The target is a bacterial nucleotidyltransferase domain-containing protein.

Target sequence: MDMERKNKILNELKREIIAILGPKFAKLILFGSHARGEEKEFSDIDLLLLVREELADEEREKIYNTVSNISLKNDVVISLIDYPAAIFNSFNTPFLQSIKEEGLEI

Starting minibinder: PSDLERVRAITEGLDPSLDPLISEIEILIELGLENREIKHAVVGLLNIAARRTKDPRKAAALRALAESVAAQ

In silico complex, binder last:
Amino acid sequence: MDMERKNKILNELKREIIAILGPKFAKLILFGSHARGEEKEFSDIDLLLLVREELADEEREKIYNTVSNISLKNDVVISLIDYPAAIFNSFNTPFLQSIKEEGLEI
Amino acid sequence: PSDLERVRAITEGLDPSLDPLISEIEILIELGLENREIKHAVVGLLNIAARRTKDPRKAAALRALAESVAAQ
Repeated sequence: MDMERKNKILNELKREIIAILGPKFAKLILFGSHARGEEKEFSDIDLLLLVREELADEEREKIYNTVSNISLKNDVVISLIDYPAAIFNSFNTPFLQSIKEEGLEI
Repeated sequence: PSDLERVRAITEGLDPSLDPLISEIEILIELGLENREIKHAVVGLLNIAARRTKDPRKAAALRALAESVAAQ
């Protein structure tokens, strides 16, 4: 999958997430093999969704349904985790450090 | 066994490439699953770990742990 198509998919997903979350949305970050340019055919597109506040059950359901719909529409595998922005900004664990160094903000 | 003990038991001997993911799960559990955002992050990370685990028994155990954490 070329970069232009990947960007279209991810920008579509970002717009839908912002529409659902409004001010709870902080950042959407691509990480993992796709961020490093090491992806293989059908590698998961790994996304970290930073949220400013706890998501309601309904908001989480809408987010993951949106991820599923976009994944099916585009024949890709998107693996999204919502994650507390406060912890991301306050900690520098090996996992978080790799995302801060290699991740691509959408 | 505690959630932390379960993670350690299941992940023993897994591919070292998973170490950053596993250590993040452990750190978040130690920070406290009573925080709902931490709980949901742990669930998400466990499911990613399960997808990346080649041993089907360990992958199933990671998914079962994720369900258990989500139910807390």

All structures and binding outcomes here are computed by a model, not measured.

## Variant 1: E37->N/A41->R

We begin in the binder's third helix with E37->N/A41->R, and the pair is computed to be strongly unfavorable. In the starting design, the incumbent for now, E37 lies against the target's E54 and P84 and hydrogen-bonds to its L55 backbone, while A41 touches target Y83. The model cannot place the variant reliably, so we have no new contacts to read.

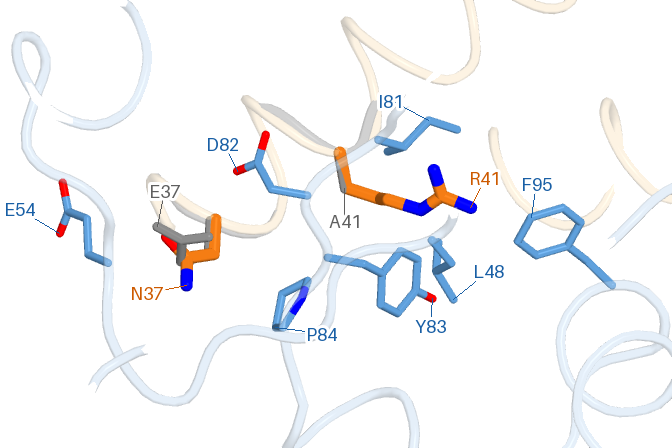
E37->N/A41->R laid onto the earlier pose near target E54, D82 and Y83, with old side chains gray, new ones orange and target residues blue. Here and below, any dashes link polar atoms that lie close in one sampled model; the text counts only contacts that most of the models share.

## Variant 2: L28->H/H40->Y

With L28->H/H40->Y, the modelled interaction gets much weaker. In helix 2, position 28 trades nonpolar contact with target Y83 and I87 for a hydrogen bond to Y83. In helix 3, where H40 touched target R60, the tyrosine hydrogen-bonds to R60, D82 and the L55 backbone. But the binder shifts, losing its E24 hydrogen bond to target Y83 and its R36 salt bridge to target D57. The new bonds apparently do not repay those losses.

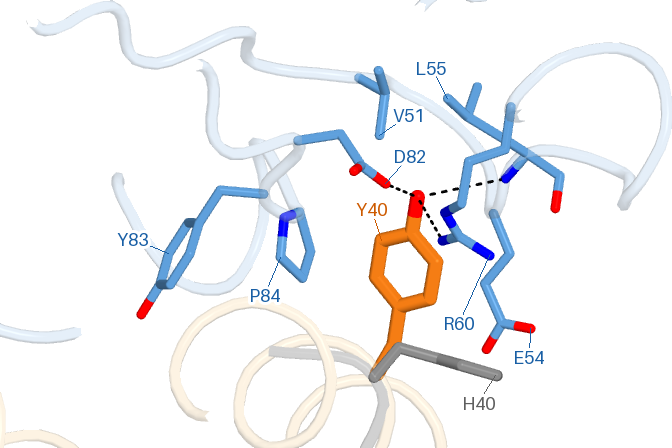
H40->Y near target L55, R60 and D82, with the old binder laid onto the new pose.

## Variant 3: E37->N

E37->N by itself is predicted to bind more weakly. The edit removes a negative charge near target D82, which sounds helpful. Yet the shorter asparagine gives up target E54 and the L55 backbone, resting instead against P84 and I87. The binder moves and its R36 loses target D57, so E37 may help hold this arrangement in place.

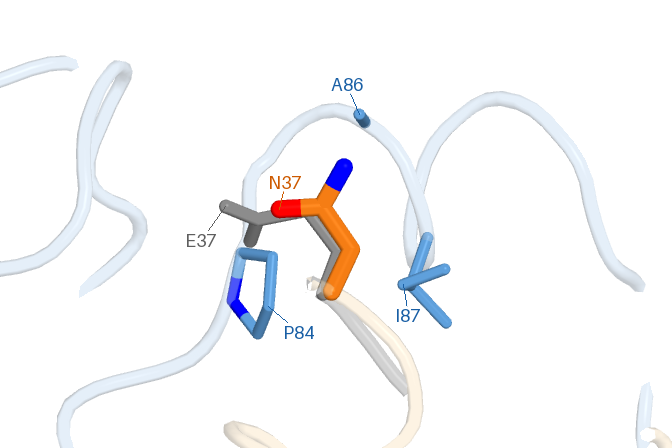
E37->N near target P84 and I87, with the old binder laid onto the new pose.

## Variant 4: P20->K

Next comes P20->K in helix 2, and the modelled interaction gets stronger. Proline touches only target P94, whereas lysine reaches F95 as well. No salt bridge appears, so the gain plausibly comes from lysine's long hydrocarbon stem, or from replacing proline in a helix. This variant becomes the incumbent, and K20 is carried forward.

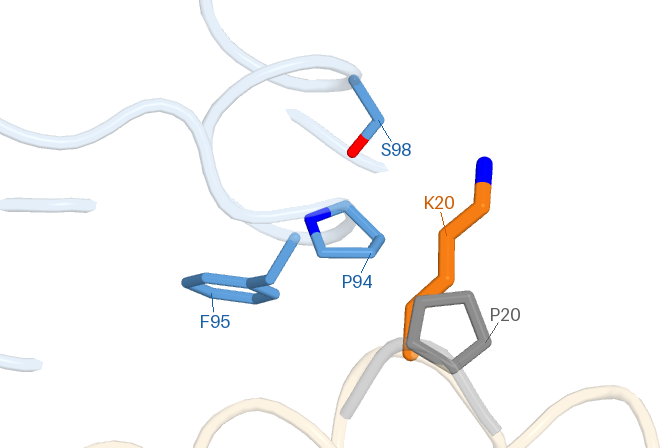
P20->K beside target P94, F95 and S98.

## Variant 5: A41->R

Adding A41->R makes the design less likely to bind, by the model. Arginine keeps alanine's contact with target Y83 and adds P84, a salt bridge to E54 and a hydrogen bond to the D82 backbone. Meanwhile, binder L28, L31 and R36 lose contact with target Y83, F91 and E54, respectively. In this setting, the larger residue seems to cost more than it brings.

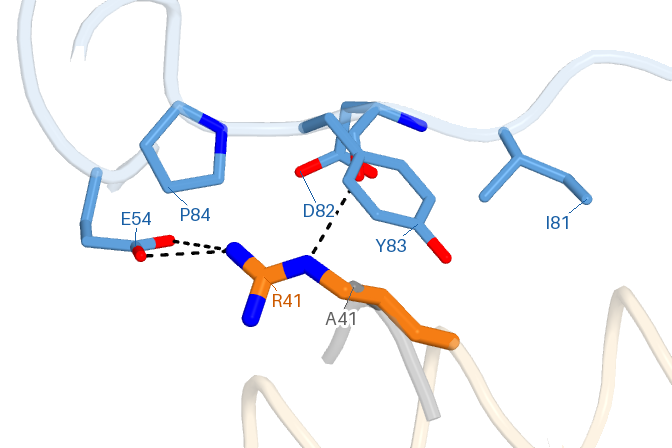
A41->R among target E54, D82, Y83 and P84.

## Variant 6: R52->A

R52->A, further along helix 3, is computed to be unfavorable. Arginine forms a salt bridge with D46 on a target strand, while alanine makes no lasting contact. That charge pair probably accounts for the difference.

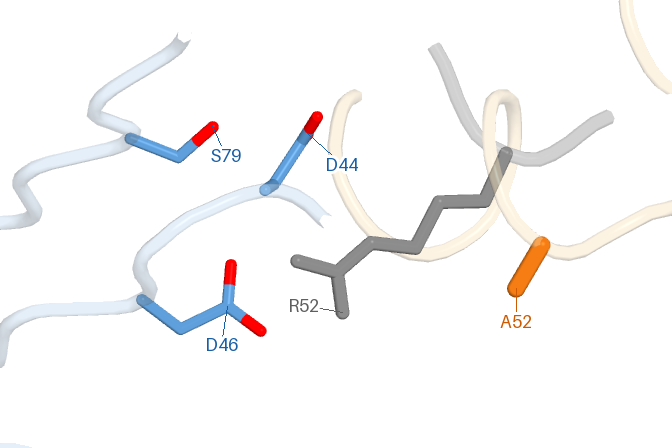
R52->A near target D44, D46 and S79.

## Variant 7: L28->M/L31->D

Back in helix 2, L28->M/L31->D is predicted to bind far more weakly. Methionine keeps leucine's contact with target Y83 but loses I87. L31 rests on target F91, and aspartate finds no stable partner. A charge is a poor match for this nonpolar patch, though either edit could be responsible.

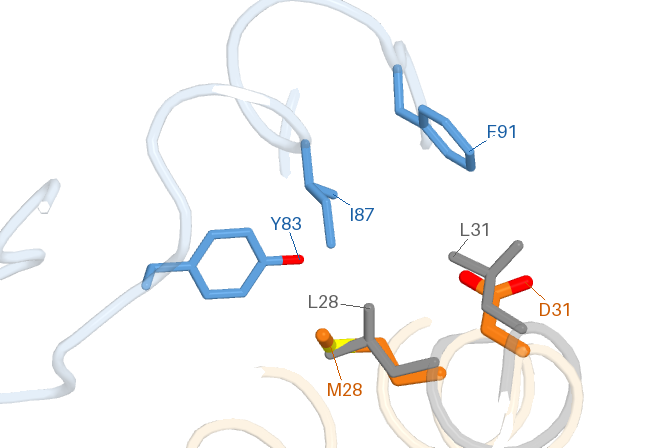
L28->M/L31->D facing target Y83, I87 and F91.

## Variant 8: L28->F/E37->D

For L28->F/E37->D, the modelled interaction weakens sharply. Phenylalanine keeps target I87 but exchanges Y83 for F91. Aspartate, one carbon shorter than glutamate, leaves target E54 and P84 for I87. The binder shifts, and its R36 again loses target D57. Preserving hydrophobicity and charge seems insufficient when both shapes change.

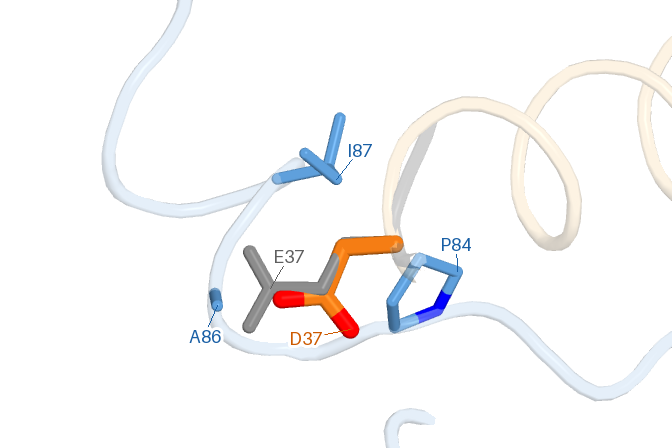
E37->D near target P84 and I87, with the old binder laid onto the new pose.

## Variant 9: R51->A

The helix 3 edit R51->A leaves the design much less likely to bind, by the model. Arginine hydrogen-bonds to target S79, which alanine cannot do. The whole binder repositions, with its K20 leaving target P94 and its R36 leaving D57. This suggests that R51 steadies contacts well beyond its own.

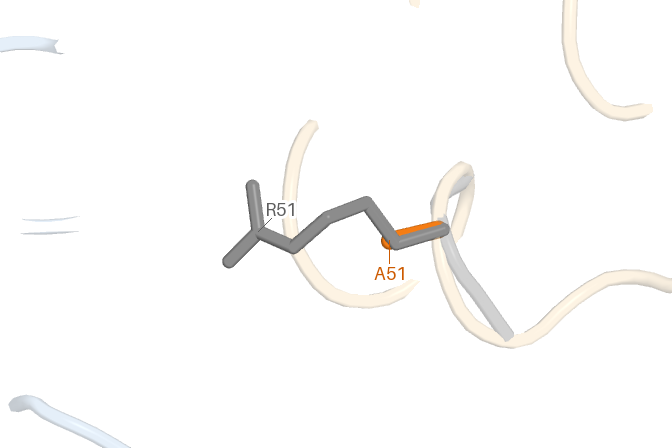
R51->A with the old binder laid onto the new pose, and no target residue close enough to draw.

## Variant 10: E24->Q

E24->Q, in helix 2, is computed to be highly unfavorable. Like glutamate, glutamine hydrogen-bonds to target Y83 and T93 and lies against T93 and F95, so the contacts do not explain the result. One possibility is that a charged carboxylate accepts bonds from those two hydroxyl-bearing residues better than an amide does.

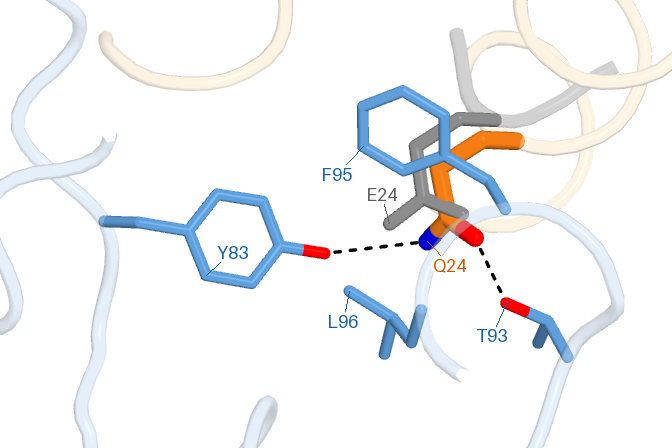
E24->Q among target Y83, T93 and F95.

## Variant 11: R36->L

With R36->L in helix 3, predicted binding is much weaker. Arginine forms salt bridges with target E54 and D57, despite sitting near the positive R60. Leucine makes no persistent contact, presumably because it lacks both the reach and the charge for this acidic patch.

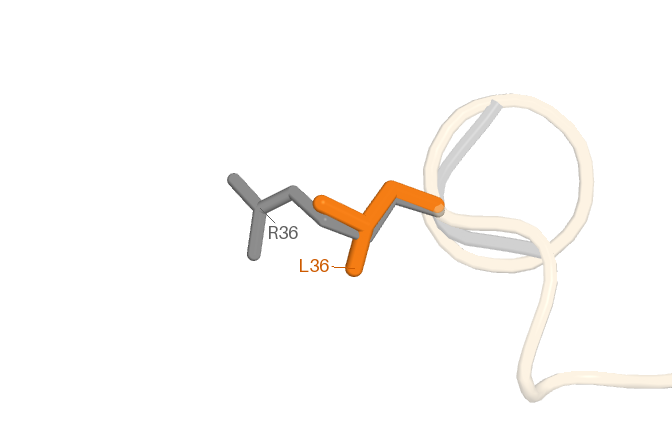
R36->L with the old binder laid onto the new pose, and no target residue within drawing range.

## Variant 12: I27->V/I48->Y

I27->V/I48->Y, one edit in each contacting helix, weakens the modelled interaction. Valine only grazes target T93, which I27 rests against. I48 lies on target S79 and I81, while tyrosine spreads across F31, D46, I81 and F95 and hydrogen-bonds to D46. The pose changes, and binder E24 and L28 lose their hydrogen bond and contact, respectively, with target Y83. The ring may be too bulky here.

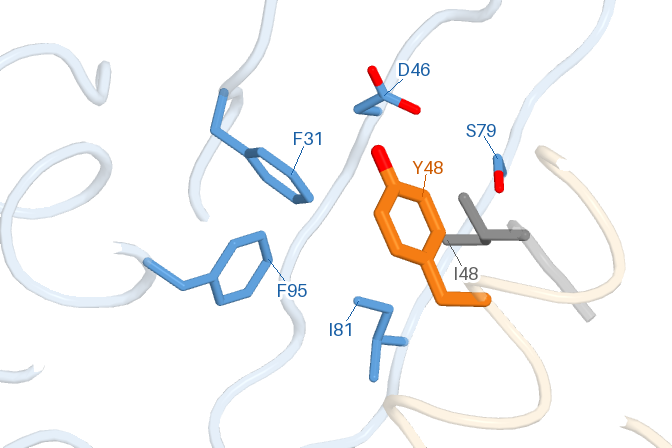
I48->Y among target F31, D46, I81 and F95.

## Variant 13: E24->I

E24->I is far less likely to bind, by the model. Isoleucine cannot make glutamate's side-chain hydrogen bonds to target Y83 and T93, and no dependable pose emerges. Nonpolar bulk near target F95 appears to be no substitute.

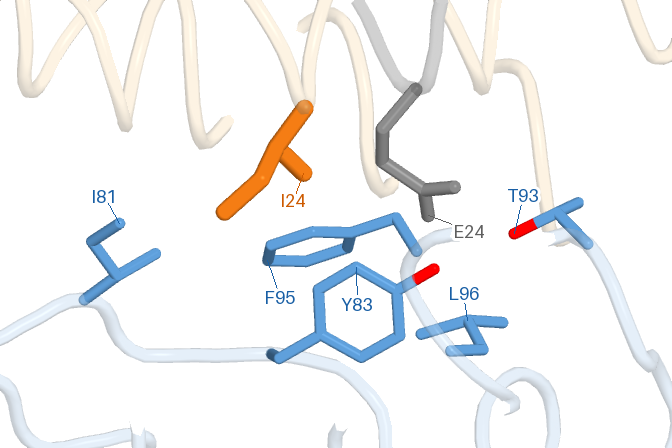
E24->I near target Y83, T93 and F95.

## Variant 14: I27->V

On its own, I27->V leaves predicted binding essentially unchanged, and the incumbent keeps isoleucine. Both side chains touch target T93, so the extra carbon seems dispensable. This points to I48->Y as the likelier cause of the decline in variant 12.

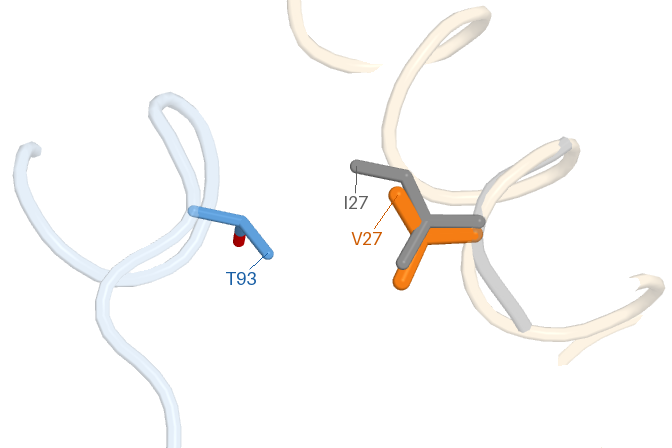
I27->V beside target T93.

## Variant 15: E37->N/A41->R

We return to E37->N/A41->R, now with K20 present, and it is computed to be favorable. Like glutamate, N37 touches target E54, but it also hydrogen-bonds to R60. Where alanine touched only target Y83, R41 forms salt bridges with E54 and D82, bonds to the D82 backbone and lies across I81, Y83 and P84, although R60's like charge is nearby. Binder H40 gains a hydrogen bond to target Y64 and K20 reaches S98, while L28 and L31 lose target Y83 and F91.

Compared with variant 5, removing the binder's E37 may free R41 to pair with target D82. Variant 1 differs only at position 20, so the benefit also depends on K20, for reasons the contacts leave unclear. This becomes the incumbent, with both edits carried forward.

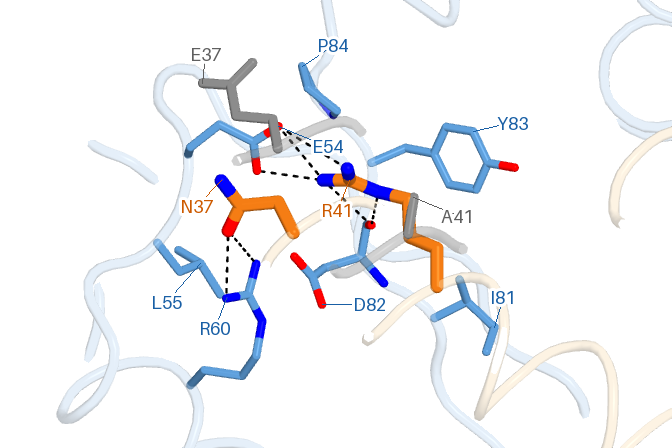
E37->N/A41->R among target E54, R60, D82 and Y83.

## Variant 16: E24->T

With E24->T, the modelled interaction gets far weaker, and the binder's placement becomes uncertain. Threonine can hydrogen-bond, but it is uncharged and probably too short to span target Y83 and T93 as glutamate does.

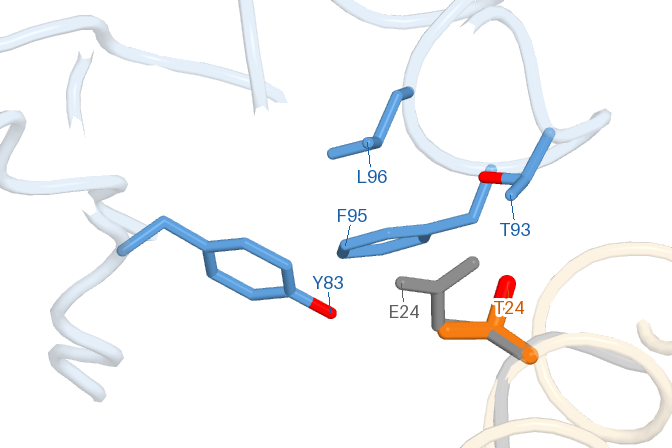
E24->T laid onto the earlier pose near target Y83, T93 and F95.

## What the predictions favor

The best design is variant 15, carrying P20->K/E37->N/A41->R. It is predicted to bind much more tightly than the start, with a confidently modelled interface.

Final sequence: PSDLERVRAITEGLDPSLDKLISEIEILIELGLENRNIKHRVVGLLNIAARRTKDPRKAAALRALAESVAAQ

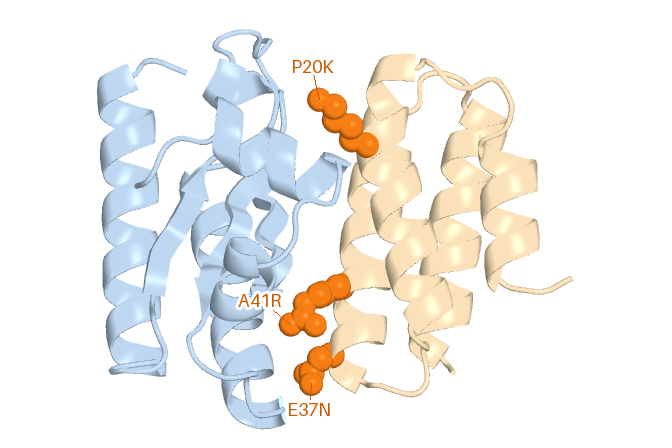
The final complex, with the target pale blue, the binder pale orange and the changed side chains as orange spheres.

In the binder's helix 2, the predictions favor glutamate at 24, bonded to target Y83 and T93; glutamine, isoleucine and threonine all fare far worse. They prefer lysine to proline at 20, beside target P94, and accept isoleucine or valine at 27.

In helix 3, they favor arginines facing the target's acidic residues: R36 with D57, R41 with E54 and D82, R51 with D44 and S79, and R52 with D46. R41 helps only in the company of N37 and K20. Between these charges, binder L45 and I48 cover target I81 with aliphatic side chains.

The predictions argue against trading the arginines at 36, 51 or 52 for nonpolar residues, and probably against tyrosine at 48. Replacing L28 or L31 was tested only in paired edits, all computed to be unfavorable. Finally, be wary of extra local contacts that pull the binder away from its established bonds with target Y83 and D57.